Design review of an antibody Fv against a barstar domain-containing protein

The starting design is an antibody Fv that sets loops from both chains against the strands and adjoining loops of a barstar (barnase inhibitor) domain-containing protein from Planctomycetia.

Starting design: VH: EVQLVQSGAEVKKPGSSVKVSCKASGGDFASDRRSWVRQAPGQGLEWMGGIILALDYINYAQKFQGRVTITADESTSTAYMELSSLRSEDTAVYYCARQLAFFSRGEDITDSWGQGTLVTVSS VL: NFMLTQPHSVSESPGKTVTISCTRSSGSMRIPMVYWYQQRPGSAPTTVIYRNNYRPSGVPDRFSGSIDSSSNSASLTISGLKTEDEADYYCQSVSLSLDEYVFGGGTKLTVL

Target: MTVPFYDTLEAEPVDDLSCLVEVVRIYGFDWGRFDEDNWRELSRVYESLPGDVRLHAMPWWFGDDEDVPPFLSASVEPPGLQVYGVLPEADWWAWDEQFRSRAATLPCRSFN

The predicted pose of the binder on its target:
């Protein structure tokens, strides 16, 4: 079982010369089913992922400024966890694979 | 630039229903989060519910659960909010809005609110 | 569910700085995203801050948002006040358990 997701922007090259892609994805989580242990586990997942940057209340990877790539950030939205980033394509796929694997035990929701 | 144009003002009797439309031009209609917000005369903003059509995600404020229905038609880029069992305290301006959660793609992100639709409920 | 408490009114002179607070009564202010809206009399609201501290296109950089986890609150700060900033301001946060957005009561800003 893997974490469901929906891509608003599926890994799109930023230009012809860089290896950077732009991503906008939401991972489906059922926040109403999250207890305190689930929130702690999600925080541990954040800290275990490549490029972790511990700043502020928001999680960041590979950077901490949307104007200065690379970066990847996450925000809690009602239907799930939205991620936005501009980063090397290989870093995106590695991050995504590890996230979906490590978060698979958390309460998920489908999109339909 | 995204523009939202709402249907015109309505006068309704208590116990009836009203359906307000909100037509979008521009943007990504299916992926945008569309909210309905009302404001009674002299009062603050009150969130009623919202829809993200691409996710088949519709949610309502508890206060309106059972009386409000939000729908969207992608082929016409039009969202609808229907409020039933109207009472005088439902007199308000009803706004549709494209909320900035799923279009955070850098510096050119713009917000859009409809012009508002006055619904007056009187006998 | 929770309430978002804002001061009923604030006032300050042109050129000065004002901060409008928004305190959440239960649940975390930090985890879900906070939005701020400006509404002039007779007009539809407009968004001035989304996702805690980002500005939509066209909103001057003298508008800023912040989160204070220790007081479970958010703040809108407007520096270099102009008479055109005179408006009602609303914060908004999310009930993750009920999947609904909640507005604060609103703050009337007067620029004297």
């Amino acid at each position: 079982m893997t974490v469901p997701f929906y891509d608003t922007l599926e890994a799109e090259p930023v230009d012809d010369l860089s290896c950077l892609v732009e991503v906008v994805r939401i991972y489906g989580f059922d926040w109403g089913r999250f207890d305190e242990d689930n929130w702690r586990e999600l925080s541990r997942v954040y800290e275990s992922l490549p490029g972790d940057v511990r700043l502020h209340a928001m999680p960041w990877w590979f950077g901490d400024d949307e104007d200065v790539p690379p970066f990847l950030s996450a925000s809690v939205e009602p239907p799930g966890l939205q991620v936005y980033g501009v980063l090397p394509e290989a870093d995106w796929w590695a991050w995504d694979e590890q996230f979906r694997s490590r978060a698979a035990t958390l309460p998920c929701r489908s999109f339909n | 630039e995204v523009q939202l144009v709402q249907s015109g003002a309505e006068v309704k009797k208590p116990g009836s229903s009203v359906k307000v439309s909100c037509k979008a031009s521009g943007g990504d209609f299916a992926s945008d989060r569309r909210s309905w917000v009302r404001q009674a005369p002299g009062q603050g903003l009150e969130w009623m519910g919202g829809i993200i059509l691409a996710l088949d995600y519709i949610n309502y404020a508890q206060k309106f659960q059972g009386r409000v229905t939000i729908t969207a038609d992608e082929s016409t880029s039009t969202a609808y909010m229907e409020l039933s069992s109207l009472r005088s305290e439902d007199t308000a301006v009803y706004y549709c809005a494209r909320q900035l959660a799923f279009f955070s793609r850098g510096e050119d992100i713009t917000d859009s609110w409809g012009q508002g639709t006055l619904v007056t409920v009187s006998s | 569910n929770f309430m978002l408490t804002q001061p009923h009114s604030v006032s300050e002179s042109p050129g000065k700085t004002v901060t409008i607070s928004c305190t959440r009564s239960s649940g975390s202010m930090r985890i879900p995203m906070v939005y701020w809206y400006q509404q002039r009399p007779g007009s539809a609201p407009t968004t001035v801050i989304y996702r805690n501290n980002y500005r939509p296109s066209g909103v001057p950089d003298r508008f800023s948002g912040s989160i204070d986890s220790s007081s479970n609150s958010a703040s809108l700060t407007i520096s270099g006040l102009k008479t055109e900033d005179e408006a009602d301001y609303y914060c908004q946060s999310v009930s993750l358990s009920l999947d609904e957005y909640v507005f604060g009561g609103g703050t009337k800003l007067t620029v004297l």

Numbering is sequential along each chain. Binder residues are marked VH or VL, and unmarked residues are the target's. VH covers Tyr6, Pro79 and Phe111 and forms a salt bridge with Glu77. VL reaches Trp31, Trp39 and Glu66, and both chains meet Pro78. All structures and binding effects here are computed, not measured.

The first mutant changes VH serine 31 to arginine and VL leucine 96 to proline. The serine grazes Tyr6 and Thr8, while the leucine lies against Trp31, Trp39 and Val76. The pair is predicted to improve binding and gives the working design. VH Arg31 hydrogen-bonds to Tyr6, and VL Leu98 takes over the tryptophans as VL Pro96 leaves them. Either change could explain the gain.

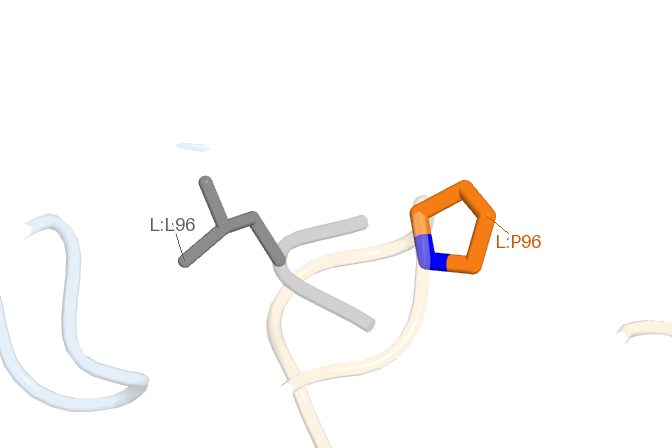
VL leucine 96 to proline, with the old binder laid onto the new pose, old side chain gray and new orange; target residues, otherwise blue, are too distant to appear. Throughout, dashed lines are the polar contacts of just the one model drawn; the text goes by what most predictions agree on, which may be fewer bonds.

Next, VL methionine 33 goes to tyrosine and VL valine 94 to leucine, replacing residues that touch Ser75 and Pro78 respectively. Predicted binding weakens, and neither is kept. Both larger side chains reach more of the target, but VL Leu98 loses the tryptophans and VH Ala54 loses Tyr6, which may outweigh that reach.

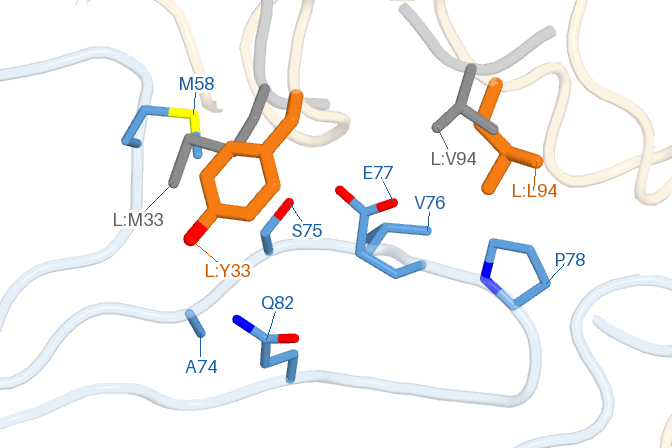
VL methionine 33 to tyrosine and valine 94 to leucine, near Met58, Ser75 and Pro78.

VH aspartate 56 to alanine comes with VL tyrosine 54 to phenylalanine. The aspartate brushes Asn112, and the tyrosine hydrogen-bonds to Asp65 and the Glu66 backbone. This mutant is predicted to impair binding and is dropped. VL Phe54 rests against Trp60, Asp65 and Glu66 without either bond, suggesting that this acidic loop favors a hydroxyl donor.

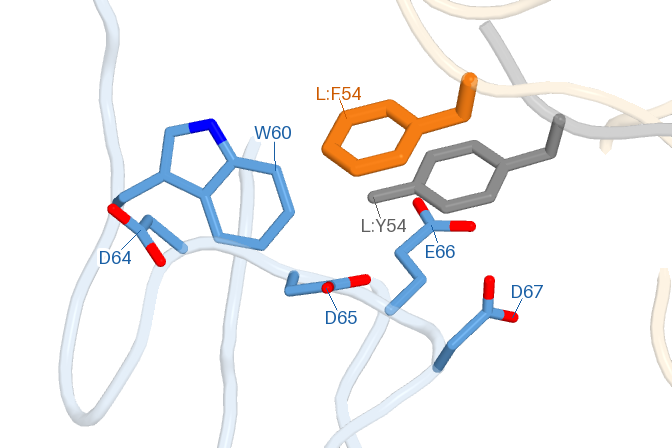
VL tyrosine 54 to phenylalanine, beside Trp60, Asp65 and Glu66.

Another mutant takes VH arginine 31 to valine, at Tyr6, and VL valine 94 to aspartate, at Pro78. Computed binding falls sharply, so the working design stands. No reliable pose emerges, though placing a charge against a nonpolar proline ring and removing the bond to Tyr6 are both plausible costs.

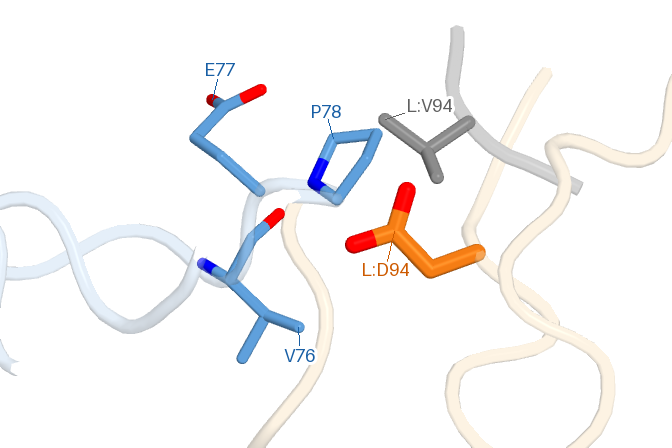
VL valine 94 to aspartate, with Val76, Glu77 and Pro78.

VH phenylalanine 103 to tyrosine, VH arginine 105 to serine and VL arginine 51 to lysine are tried together. The phenylalanine skims Leu9, and VH Arg105 engages Glu22, Glu66 and Asp67. VL Arg51 contacts Glu66, Ser73 and Tyr84. The set is predicted to impair binding and is discarded. VH Tyr103 settles on Leu9, but VH Ser105 keeps only the backbone bond to Glu22, and VL Lys51 only the Glu66 salt bridge. The arginines' ability to bond to several partners is probably missed.

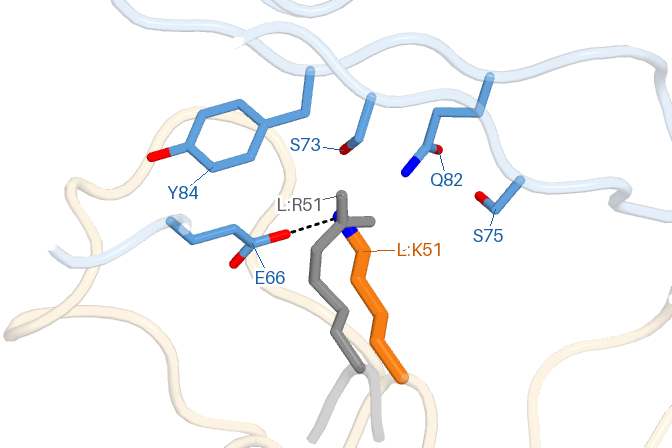
VL arginine 51 to lysine, among Glu66, Ser73 and Tyr84.

VH leucine 55 to arginine is paired with VL glutamate 100 to phenylalanine. The leucine nestles among Tyr6, Pro79 and Phe111, whereas the glutamate has no lasting contact. A large predicted loss of binding rules the pair out. The pose is too uncertain to read, but a charged arginine likely suits that hydrophobic patch poorly.

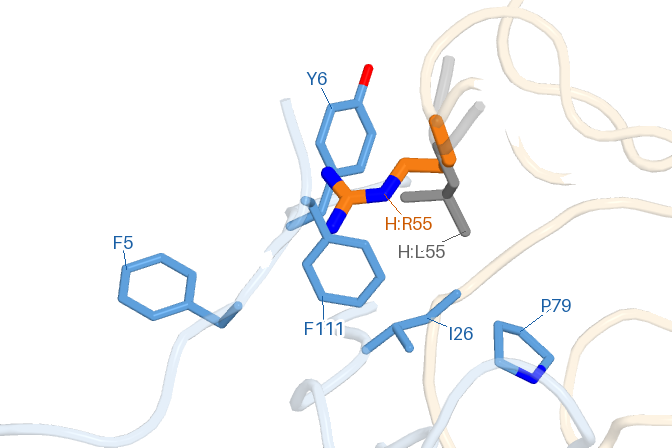
VH leucine 55 to arginine, laid onto the earlier design's pose near Tyr6, Pro79 and Phe111.

VL methionine 33 to histidine and VL leucine 98 to phenylalanine alter, respectively, the contact with Ser75 and that with Trp31, Trp39 and Val76. Together they are predicted to impair binding, and both are set aside. The new rings keep the same partners, but VL Arg51 loses its hydrogen bond to Ser73, a possible cause.

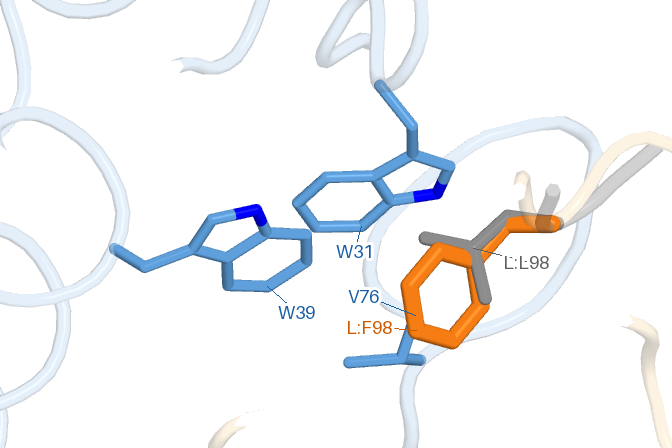
VL leucine 98 to phenylalanine, with Trp31, Trp39 and Val76.

The next mutant changes VH tyrosine 57 to phenylalanine, VH serine 104 to threonine and VL arginine 30 to glycine. The tyrosine covers Pro78 and Pro79 and bonds to the Pro78 backbone, the serine grazes Glu22, and the arginine has no stable partner. Predicted binding improves, making this the working design. VH Phe57 gives up the bond, keeps both prolines and adds Arg109, while VH Thr104 and VL Gly30 touch the target only lightly. Ring packing may matter more than the hydroxyl here, although no mutation is isolated.

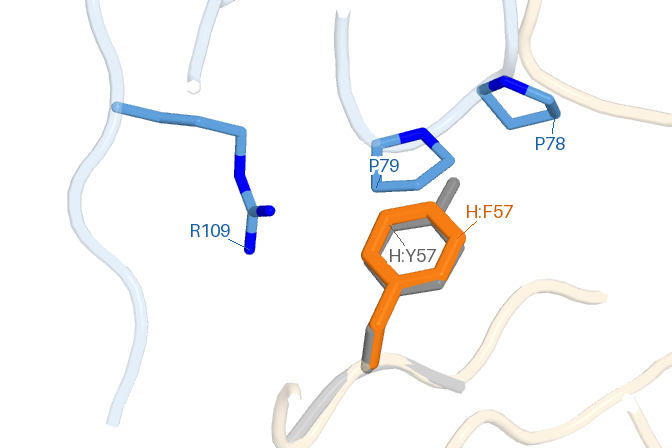
VH tyrosine 57 to phenylalanine, beside Pro78, Pro79 and Arg109.

VL isoleucine 31 to valine then accompanies VL methionine 33 to tyrosine. The isoleucine skims Met58 and Val76, and the methionine now lies on Met58 and Ser75. The pair is predicted to impair binding and is not adopted. VL Val31 remains marginal and VL Tyr33 keeps both partners, but VL Arg51 loses hydrogen bonds to Ser73 and Ser75, which may be the cost.

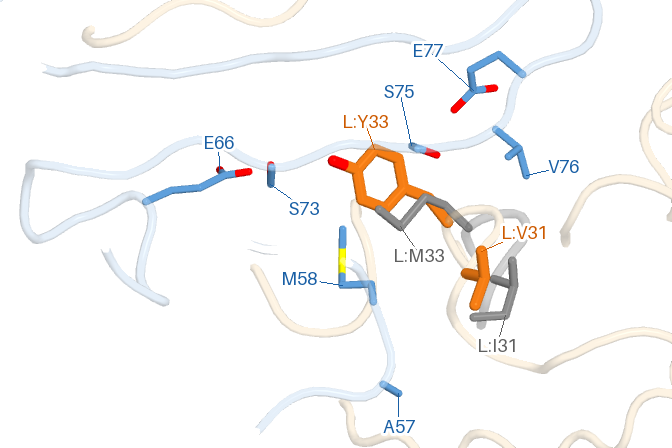
VL isoleucine 31 to valine and methionine 33 to tyrosine, near Ala57, Met58 and Ser75.

VH alanine 54 to valine, at Tyr6, joins VL methionine 33 to tyrosine, at Met58 and Ser75, and VL valine 94 to leucine, at Pro78. Modelled binding declines, leaving the working design unchanged. Those contacts persist and VL Leu94 adds Val76 and Glu77, apparently too little to offset VL Arg51 again losing both serines.

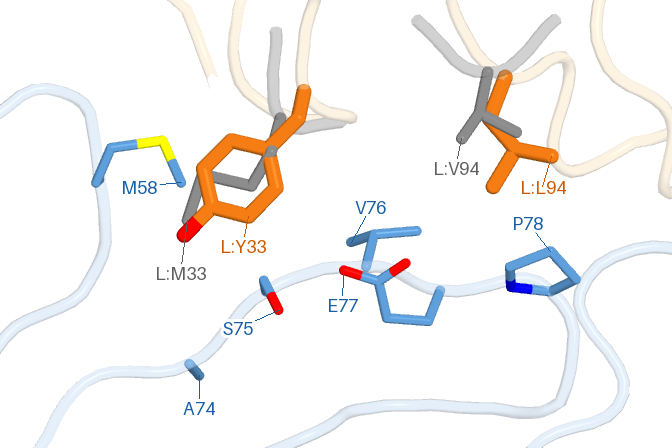
VL methionine 33 to tyrosine and valine 94 to leucine, with Met58, Ser75, Val76 and Pro78.

VH alanine 101 to isoleucine is tested with VL methionine 33 to tyrosine. The alanine has no consistent contact, and the methionine touches Met58 and Ser75. This combination is predicted to impair binding and is dropped. VH Ile101 and VL Tyr33 make backbone hydrogen bonds to Gln82 and Ser75 respectively, but these seem not to replace the serine bonds that VL Arg51 loses.

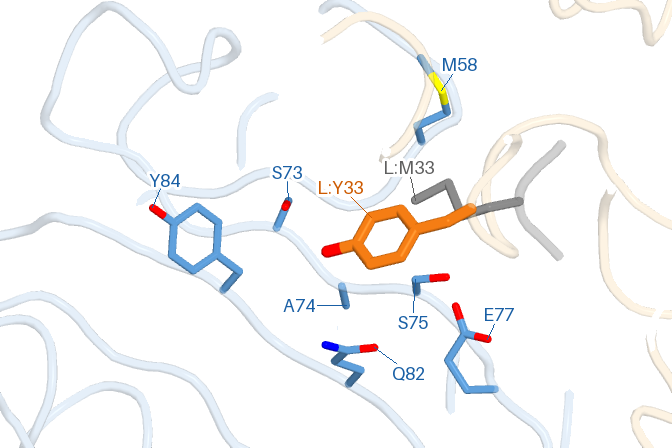
VL methionine 33 to tyrosine, near Met58, Ser73 and Ser75.

A further mutant takes VH arginine 33 to leucine, VL isoleucine 31 to alanine and VL methionine 33 to phenylalanine. The arginine pairs with Glu77, the isoleucine brushes Met58 and Val76, and the methionine meets Met58 and Ser75. Predicted binding is essentially unchanged, so the working design stays. The salt bridge disappears, both new VL residues touch Met58, and VL Arg51 keeps Ser73 while losing Ser75. The bridge may be dispensable, or new packing may compensate.

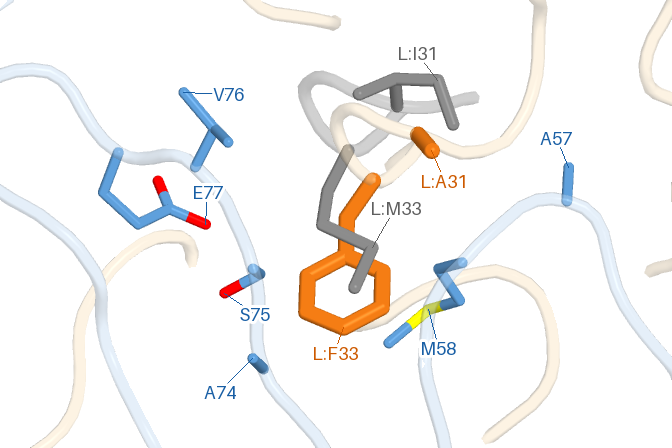
VL isoleucine 31 to alanine and methionine 33 to phenylalanine, beside Ala57, Met58 and Ser75.

VH phenylalanine 57 to threonine comes with VH leucine 100 to isoleucine and VL tyrosine 101 to methionine. The phenylalanine covers Pro78, Pro79 and Arg109, the leucine grazes Glu77 and Gln82, and the tyrosine bonds to Glu77 while touching Pro78. The mutant is predicted to impair binding severely and is rejected. None of the new residues holds a contact, and the pose shifts, plausibly because both rings around Pro78 are gone.

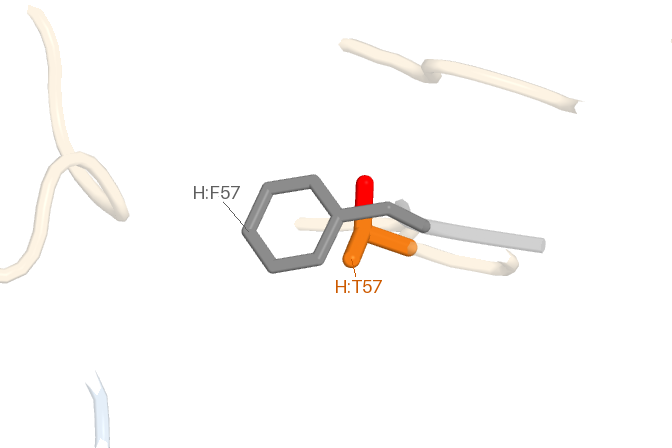
VH phenylalanine 57 to threonine, with the old binder laid onto the new pose and no target residue near enough to draw.

VL methionine 33 to tyrosine and VL valine 94 to leucine return on the current working design, where the old residues touch Met58, Ser75 and Pro78. Predicted binding again weakens, and the pair is left out. The replacements keep those partners and add Glu77, but VL Arg51 loses Ser73 and VH Ala54 loses Tyr6, suggesting a disturbed fit elsewhere.

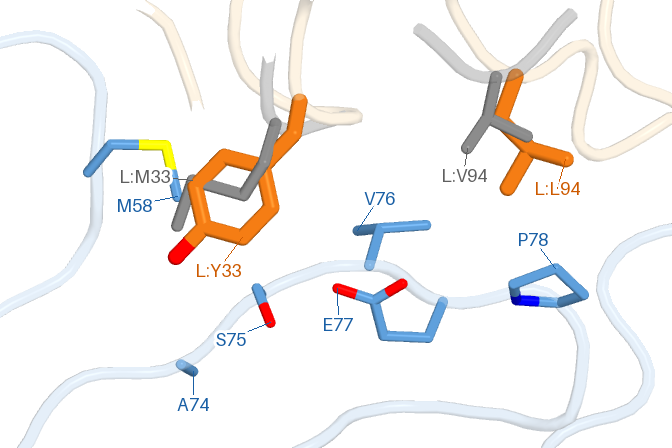
VL methionine 33 to tyrosine and valine 94 to leucine, among Met58, Ser75, Glu77 and Pro78.

The best design overall carries VH Arg31, VH Phe57, VH Thr104, VL Gly30 and VL Pro96. It is predicted to bind better than the start, with a confidently modelled interface.

Final design: VH: EVQLVQSGAEVKKPGSSVKVSCKASGGDFARDRRSWVRQAPGQGLEWMGGIILALDFINYAQKFQGRVTITADESTSTAYMELSSLRSEDTAVYYCARQLAFFTRGEDITDSWGQGTLVTVSS VL: NFMLTQPHSVSESPGKTVTISCTRSSGSMGIPMVYWYQQRPGSAPTTVIYRNNYRPSGVPDRFSGSIDSSSNSASLTISGLKTEDEADYYCQSVSPSLDEYVFGGGTKLTVL

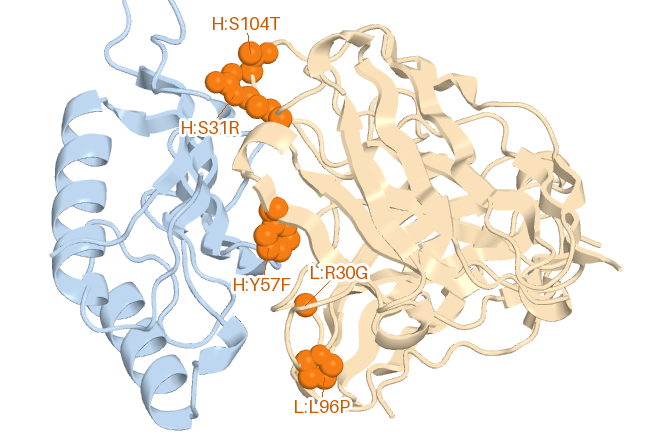
The final complex, with the target pale blue, the binder pale orange and side chains that differ from the start as orange spheres.

Since every mutant combines mutations, preferences at single positions are inferences. The predictions favor aromatic rings at VH 57 and VL 101 and a compact nonpolar valine at VL 94, all around Pro78. They favor leucine at VH 55 against Tyr6, Pro79 and Phe111, and at VL 98 against Trp31 and Trp39. Polar sites call for hydrogen-bond donors: VH Arg31 for Tyr6, VL Tyr54 for the acidic loop, and VL Arg51 for Glu66, Ser73 and Ser75, with VH Arg105 also worth retaining. They disfavor charges at VH 55 or VL 94, removing the rings around Pro78, and tyrosine at VL 33, whose mutants repeatedly trade established contacts for new ones.